Interviewer: The target is a bacterial MIP18 family-like domain-containing protein, with this sequence: MRTELNEVEKRVVEELKKVKDPETGSDIVSLGLVYGMTIEGSYAEIWVSFARRLNVCPFCKAIGWTMIDKITRDIVARLEAMGFRRIKVVESINPSIAYYGGEEEG

The starting nanobody, numbered sequentially along its chain, is: QVQLVESGGGLVQAGGSLRLSCAASGFTISTTNPYWYRQAPGKEREWVAAIFWYVDKAEYADSVKGRFTISRDNAKNTVYLQMNSLKPEDTAVYYCYVFRGRHYWGQGTQVTVSA

In silico complex, binder last:
Amino acid sequence: MRTELNEVEKRVVEELKKVKDPETGSDIVSLGLVYGMTIEGSYAEIWVSFARRLNVCPFCKAIGWTMIDKITRDIVARLEAMGFRRIKVVESINPSIAYYGGEEEG
Amino acid sequence: QVQLVESGGGLVQAGGSLRLSCAASGFTISTTNPYWYRQAPGKEREWVAAIFWYVDKAEYADSVKGRFTISRDNAKNTVYLQMNSLKPEDTAVYYCYVFRGRHYWGQGTQVTVSA
């Protein structure tokens, strides 16, 4: 496993530490929700573990999706401010689930 | 270009062990989240195990937890699946998988567990 982050990855992590989970008030990095990233030029892909919030009753799913959407929008806004032009946010357990940047034309 | 090549499949008796390998090329496995999936005849492809590099965690499907171990050797750019205490229901084609902007699948390696 590579244990050292490159310079861009470090800056991305610092921005992700500013993204709060509205349920707990803690940042998503400290909560262990960020499972990885792929960064290539102006492309950024963030791997998150949100699936547990979707595995409850229908009402709890609706609230879970609202919170996921808020967190995802914050991630995207911060990455856009860093200069990334293509951004994906994907589910760690099943990366076919895209919370942002699926097969959009851009 | 990204390429994944599985190996190590075969025929094994119930209770036996196999180690599958997935050799990666065109990218560095140490900064990816590699997965193992399997597909039994007549069934949908199902997730088996994954390693997540940033959190340094391995996660497993309940059906294999305690019996299978996913690991990697970054020097060889290779992911492994150690399968112990094999059961006939583990019979499937096993696939290595990564997502890097798009889905990449290996060709698969057949594992057959005889009673």

Designer: All structures and outcomes here are computed, so a prediction rather than an assay decides how each variant fares.

Interviewer: What happens with Asn33Ser in the binder's CDR1 and Trp53Arg in CDR2?

Designer: The variant underperforms the starting design in silico, so the start remains the current lead. Asn33 originally rests against target Trp47, and Trp53 against target Leu5 and Met37. Putting a charge beside those hydrophobic residues may be costly, but the variant has no reliable pose, and either substitution could be responsible.

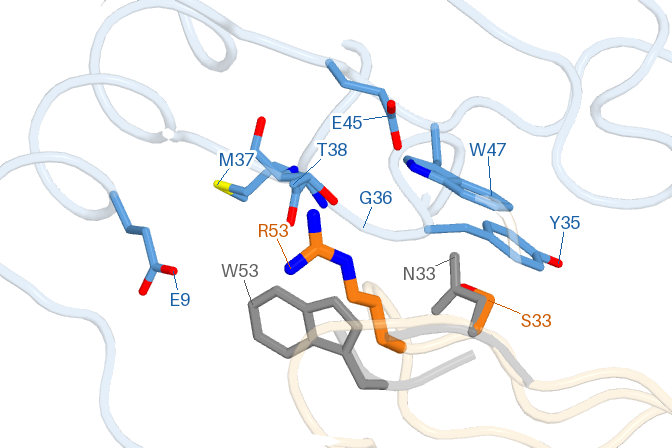
Trp53Arg and Asn33Ser are overlaid on the earlier pose near target Met37 and Trp47, with old side chains gray, new ones orange and target residues blue. In every panel, a dashed line is a polar contact in that particular model; the discussion ignores those that don't recur across predictions.

Interviewer: How about Phe99Arg, in CDR3?

Designer: It outperforms the start by a wide margin in silico and becomes the current lead. Phe99 lies against target Glu45, Trp47 and Pro95. Arginine keeps touching Glu45 and Trp47, reaches Val90, forms salt bridges with Glu45 and Glu103, and hydrogen-bonds to the Pro95 backbone. Its long chain and charged tip seem to suit this partly aromatic, partly acidic patch, despite the positive target Lys88 nearby.

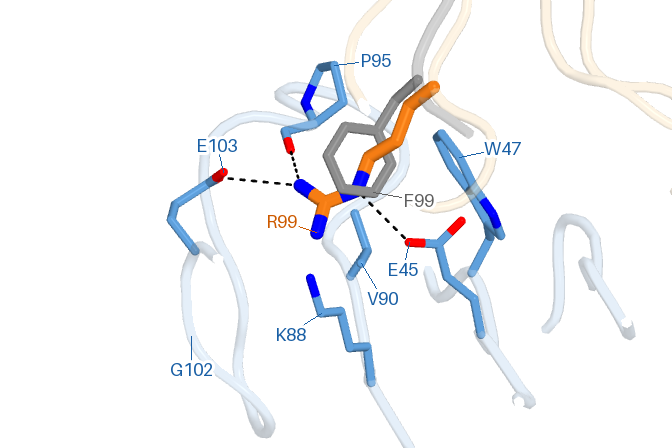
Phe99Arg is shown with target Glu45, Trp47, Lys88, Pro95 and Glu103.

Interviewer: And Glu59Leu in CDR2 together with His103Tyr in CDR3?

Designer: That pair falls far short of the current lead in silico. In the lead, binder Glu59 forms a salt bridge with target Arg52, and binder His103 hydrogen-bonds to target Glu103. Leucine cannot make that bridge, which may matter, but no dependable pose emerges to show what either new residue does.

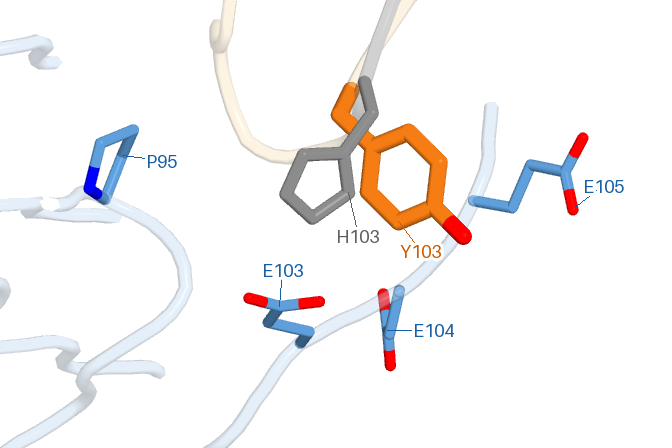
His103Tyr appears beside target Pro95, Glu103 and Glu104.

Interviewer: What do Thr31Asp in CDR1 and Tyr54Asn in CDR2 do?

Designer: They underperform heavily in silico and are dropped. Binder Thr31 touches target Thr3, while Tyr54 nestles among target Leu5, Val13, Val34, Tyr35 and Met37. A small, polar asparagine would probably fill that hydrophobic pocket poorly. The placement of this variant is uncertain, though, and Asp31 may contribute too.

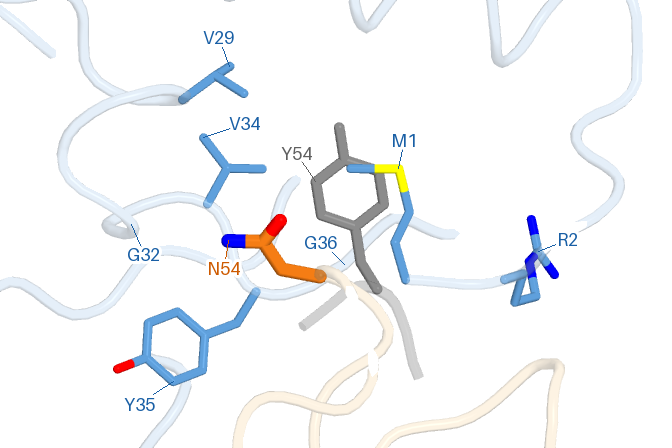
Tyr54Asn is drawn with target Arg2, Val29, Val34 and Tyr35.

Interviewer: Take Asp56Glu in CDR2 with Gly101Val in CDR3.

Designer: This variant outperforms in silico, and both substitutions enter the current lead. Binder Asp56 contacts target Met1; the longer glutamate also reaches Arg2 and shifts its hydrogen bond to that residue's backbone. Gly101 only grazes the target, whereas valine supplies a side chain to rest against target Glu40 and Tyr43. Framework Trp47 of the binder also meets target Ile93. Better filling of the interface edges is plausible, but the credit cannot be divided.

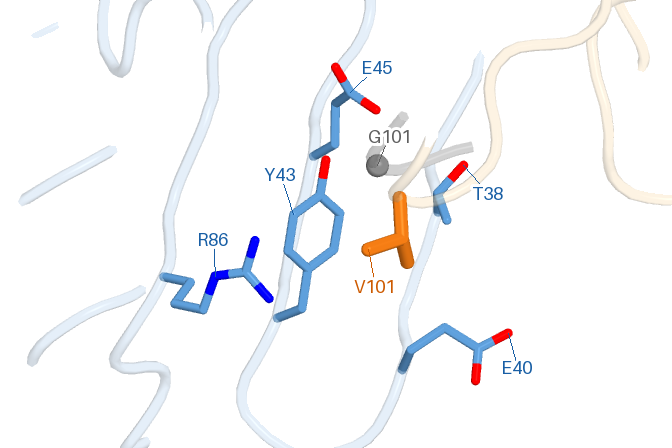
Gly101Val is shown among target Thr38, Glu40, Tyr43 and Glu45.

Interviewer: What about Tyr35Trp, in the binder's CDR1?

Designer: In silico it underperforms the current lead by a long way. The tyrosine sits against target Pro95 and hydrogen-bonds to the backbone of target Ser92. Tryptophan touches target Trp47 and Pro95 but loses that bond, and binder Arg99 loses its own bond to Pro95. The larger ring may crowd a site it shares with Arg99.

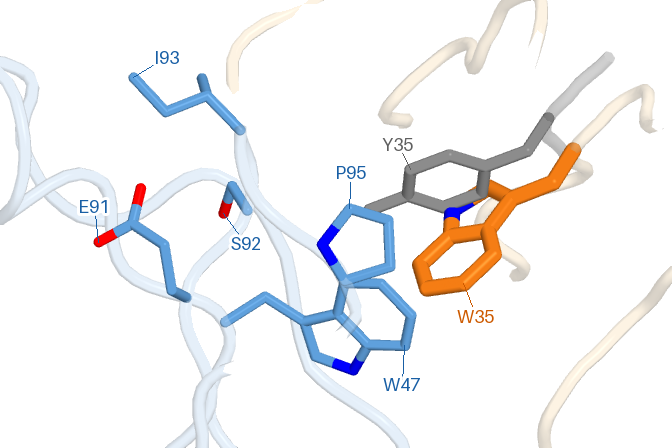
Tyr35Trp is pictured with target Trp47, Ser92, Ile93 and Pro95.

Interviewer: How does Phe52His in CDR2 fare alongside Val101Tyr?

Designer: The combination greatly underperforms in silico, leaving the current lead in place. Binder Phe52 lies against target Tyr35 and Ser92, and Val101 against target Glu40 and Tyr43. Histidine is more polar than phenylalanine, and tyrosine much bulkier than valine. Either could disturb the fit, and without a trustworthy pose the cause stays open.

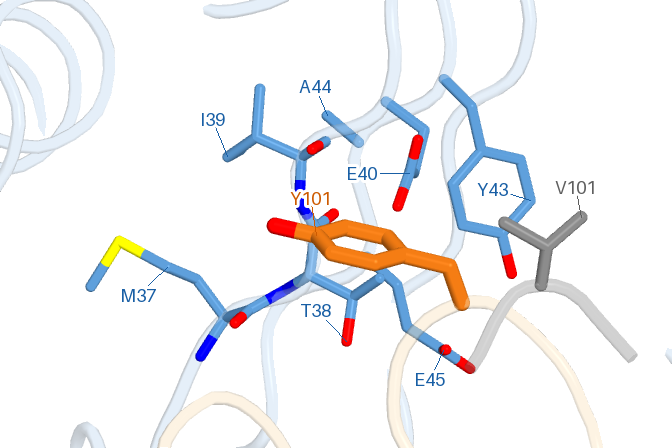
Val101Tyr is overlaid on the earlier pose beside target Glu40, Tyr43 and Glu45.

Interviewer: And Val55Ile, in CDR2?

Designer: It comes out about level in silico, so the current lead keeps valine. Both residues lean on target Tyr35. Isoleucine adds contact with target Gly32 and a backbone hydrogen bond with Tyr35, while binder Thr31 and Trp53 lose contacts near the target's N-terminus. The gains and losses may simply cancel.

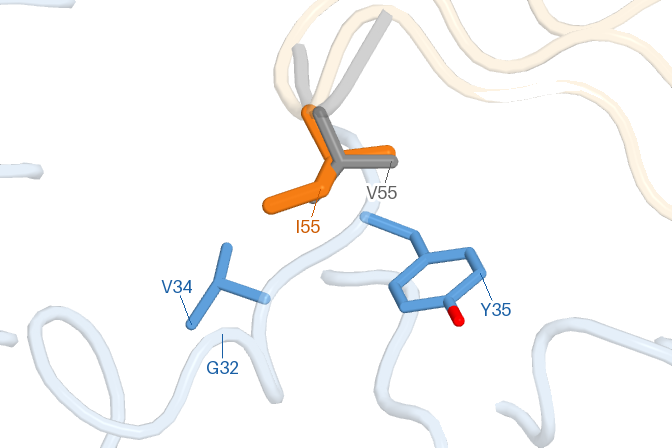
Val55Ile is shown with target Gly32, Val34 and Tyr35.

Interviewer: What comes of Ser30Asn in CDR1 with Val55Pro?

Designer: The variant underperforms sharply in silico and is set aside. Binder Ser30 only brushes target Thr3, and Asn30 makes a backbone hydrogen bond there. Pro55, however, gives up valine's contact with target Tyr35 and scarcely reaches Val34, while binder Trp53 and Tyr54 lose interactions with target Arg2. Proline restricts the backbone and lacks an amide hydrogen, so it may distort CDR2, though its effect is not isolated.

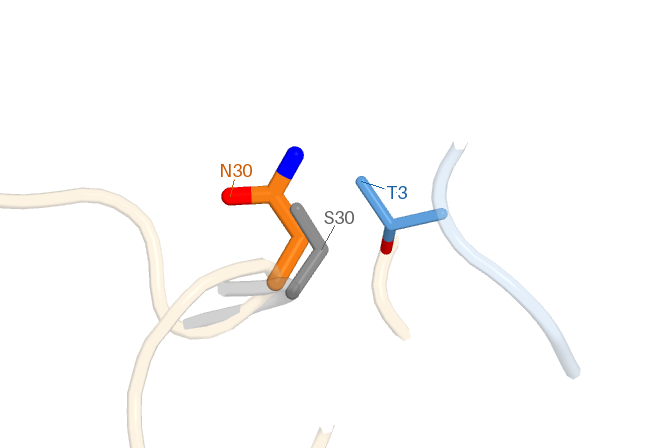
Ser30Asn is drawn next to target Thr3.

Interviewer: Suppose the binder carries Tyr35Phe and Phe52Gly.

Designer: Then it trails the current lead by a large margin in silico. Phe35 touches target Ser92 and Ile93 but lacks the hydroxyl that bonds to the Ser92 backbone. Gly52 makes a backbone hydrogen bond to target Tyr35, yet has no ring to lay against it, and the whole pose shifts. Losing that ring may remove a support, although both substitutions could play a part.

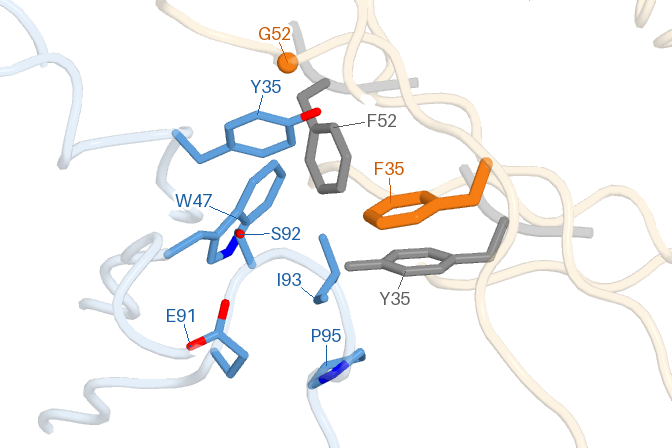
Tyr35Phe and Phe52Gly appear with target Tyr35, Trp47, Ser92 and Ile93.

Interviewer: What about Tyr54Arg with Val55Phe?

Designer: They underperform severely in silico, and neither is kept. Binder Tyr54 occupies the pocket lined by target Leu5, Val13, Val29, Val34 and Met37, with Val55 against target Tyr35. Burying a charge there would probably be expensive, and phenylalanine may be too large at 55. Both ideas are inferences, since the prediction settles on no clear pose.

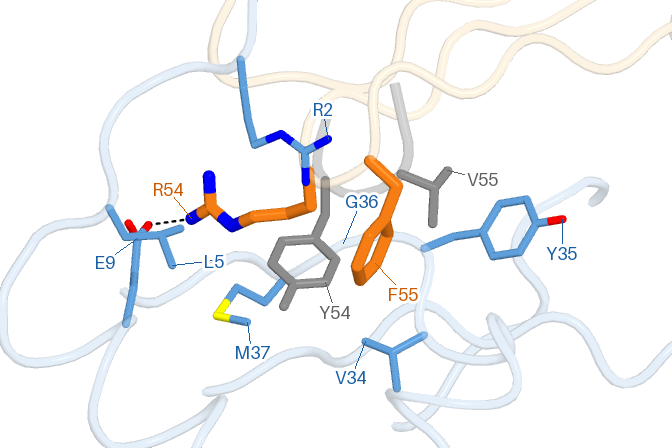
Tyr54Arg and Val55Phe are shown with target Leu5, Val34, Tyr35 and Met37.

Interviewer: And Tyr35Phe paired with Tyr54Phe?

Designer: This pair outperforms in silico and becomes the current lead. Binder Phe35 gives up the bond to target Ser92 but contacts target Trp47 and Ile93 as well as Pro95, and binder Phe52 gains Trp47 and Ile93 too. Phe54 stays in the hydrophobic pocket, adds target Met1, and makes backbone hydrogen bonds with target Arg2 and Tyr35. Both sites may prefer a ring without a polar hydroxyl, but the improvement belongs to the pair.

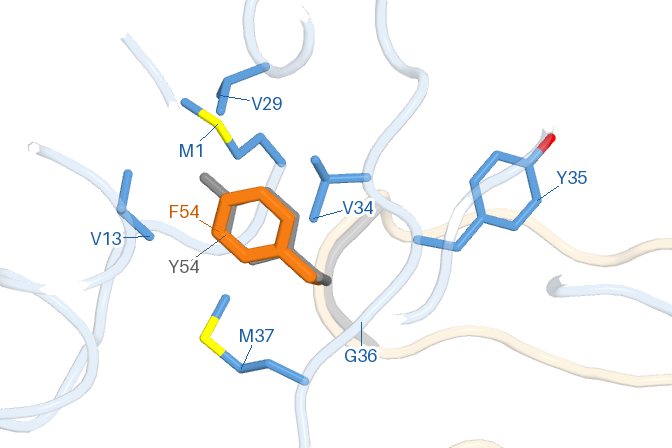
Tyr54Phe is pictured among target Met1, Val13, Val29, Val34 and Met37.

Interviewer: How does Val55Lys do?

Designer: It underperforms the current lead dramatically in silico. Lysine still touches target Tyr35 but loses the backbone hydrogen bond that valine now makes with it. Neighbouring binder Phe54 also loses its contact with target Met1 and its backbone bond with Arg2. A compact, branched hydrophobic residue may hold this loop in shape better than a flexible, charged one.

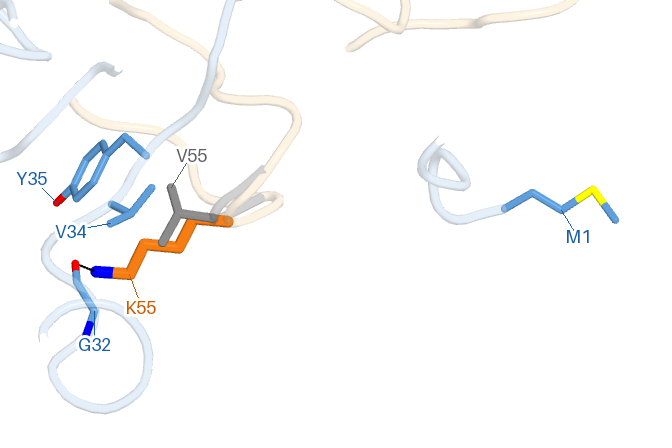
Val55Lys is drawn with target Met1, Gly32, Val34 and Tyr35.

Interviewer: What happens when Phe52Trp is combined with Val55Ile?

Designer: The variant underperforms by a wide margin in silico and is not carried forward. Binder Trp52 touches the same target residues as phenylalanine: Tyr35, Trp47, Ser92 and Ile93. Ile55 stays against target Tyr35 but lacks the backbone bond, and binder Trp53 loses its hydrogen bond to target Met37. Isoleucine alone is neutral in an earlier lead, which points tentatively to the bulkier ring displacing CDR2.

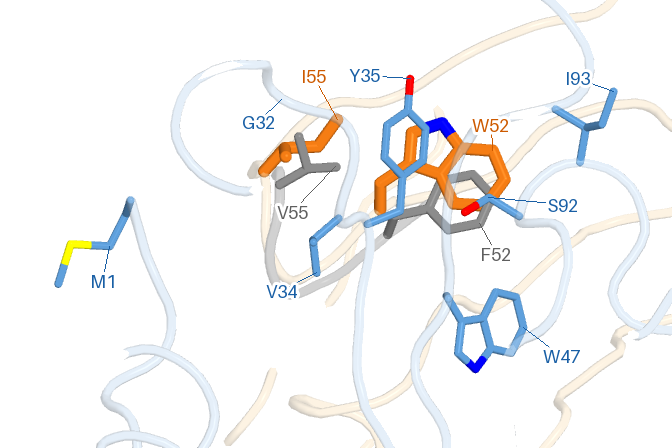
Phe52Trp and Val55Ile appear beside target Tyr35, Trp47, Ser92 and Ile93.

Interviewer: And Ser30Arg with Trp53Tyr?

Designer: In silico they underperform, so the current lead stands. Binder Arg30 touches target Thr3 in place of serine's backbone bond to Arg2. Trp53 spans target Arg2, Leu5, Glu9, Gly36 and Met37; tyrosine keeps the bond to the Met37 backbone but lies only against Thr3 and Gly36. Binder Phe54 also loses target Met1 and Leu5. The smaller ring may cover this patch less well, though Arg30 could share the blame.

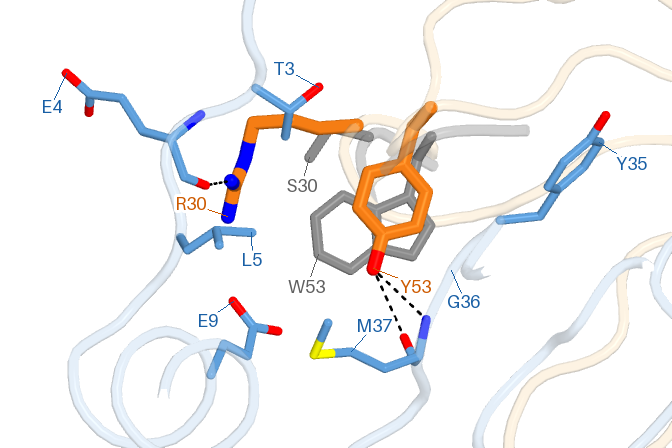
Trp53Tyr and Ser30Arg are shown with target Thr3, Leu5, Glu9, Gly36 and Met37.

Interviewer: What about Phe35Tyr together with Val55Thr?

Designer: That variant drops far below the current lead in silico. Binder Tyr35 regains the bond to target Ser92 but loses Ile93, and binder Phe52 loses target Trp47 and Ile93. Thr55 touches target Tyr35 without valine's backbone bond. Each substitution adds a hydroxyl to a largely hydrophobic contact, which may be unfavorable, but their effects cannot be separated.

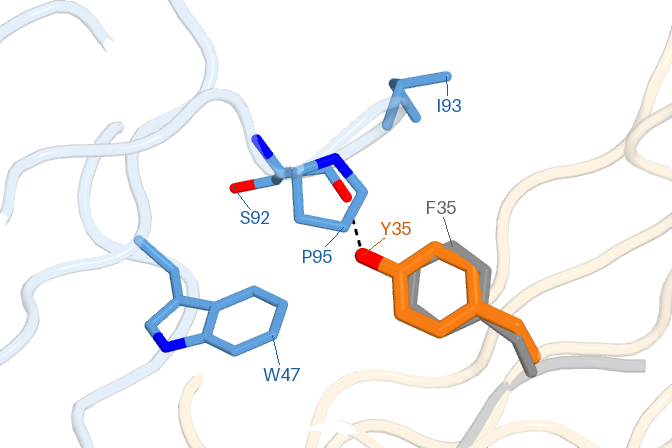
Phe35Tyr is drawn with target Trp47, Ser92, Ile93 and Pro95.

Interviewer: How does Arg100Ser, in CDR3, compare?

Designer: It roughly matches the current lead in silico, and arginine stays. Binder Arg100 rests on target Thr38 and forms a salt bridge with Glu40, whereas serine only skims Thr38, Tyr43 and Glu45. Binder Glu56 regains a bond to the target Arg2 backbone. The salt bridge seems dispensable, perhaps because water competes for these charges.

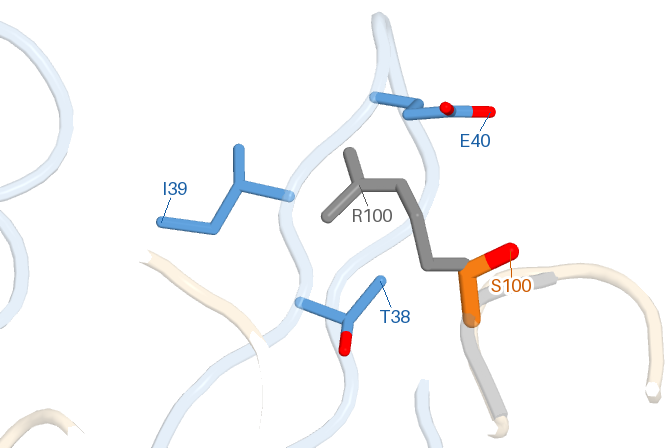
Arg100Ser is pictured beside target Thr38, Ile39 and Glu40.

Interviewer: Which design is best overall?

Designer: The one carrying Tyr35Phe, Tyr54Phe, Asp56Glu, Phe99Arg and Gly101Val. It far outperforms the start in silico, with a confidently predicted interface. Its sequence is: QVQLVESGGGLVQAGGSLRLSCAASGFTISTTNPFWYRQAPGKEREWVAAIFWFVEKAEYADSVKGRFTISRDNAKNTVYLQMNSLKPEDTAVYYCYVRRVRHYWGQGTQVTVSA

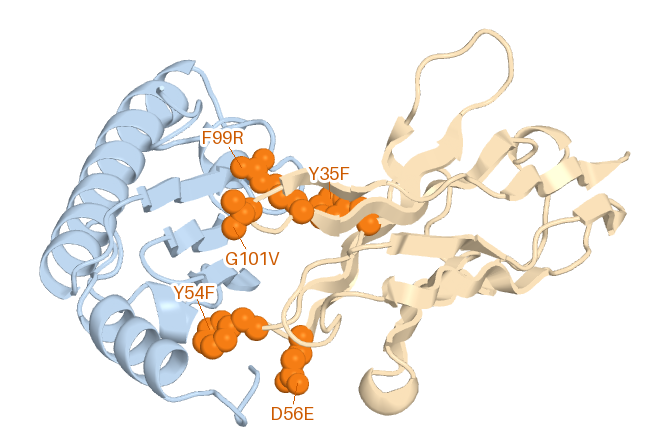
The final complex is shown with the target pale blue, the binder pale orange and the side chains that differ from the start as orange spheres.

Interviewer: What does this target want from a binder?

Designer: The predictions favor a hydrophobic core with well-placed charge beside it. Binder Phe54 fills the pocket around target Leu5, Val13, Val29, Val34 and Met37, with Trp53 covering the adjacent patch. Position 55 suits valine, or isoleucine in one setting, against target Tyr35. Phenylalanines at binder positions 35 and 52 meet target Trp47 and Ile93.

The clearest single gain is binder Arg99, which combines contact with target Trp47 and a salt bridge to Glu45. At the edges, the predictions favor the pairing of binder Glu56, by the target's N-terminus, and Val101, against target Tyr43. Binder Glu59 seems worth keeping opposite target Arg52, while position 100 tolerates serine.

The predictions argue against tryptophan at binder position 35 and lysine at 55. With less certainty, because those substitutions come in pairs, they also disfavor replacing Phe52 or Trp53, putting asparagine or arginine at 54, and putting proline, threonine or phenylalanine at 55.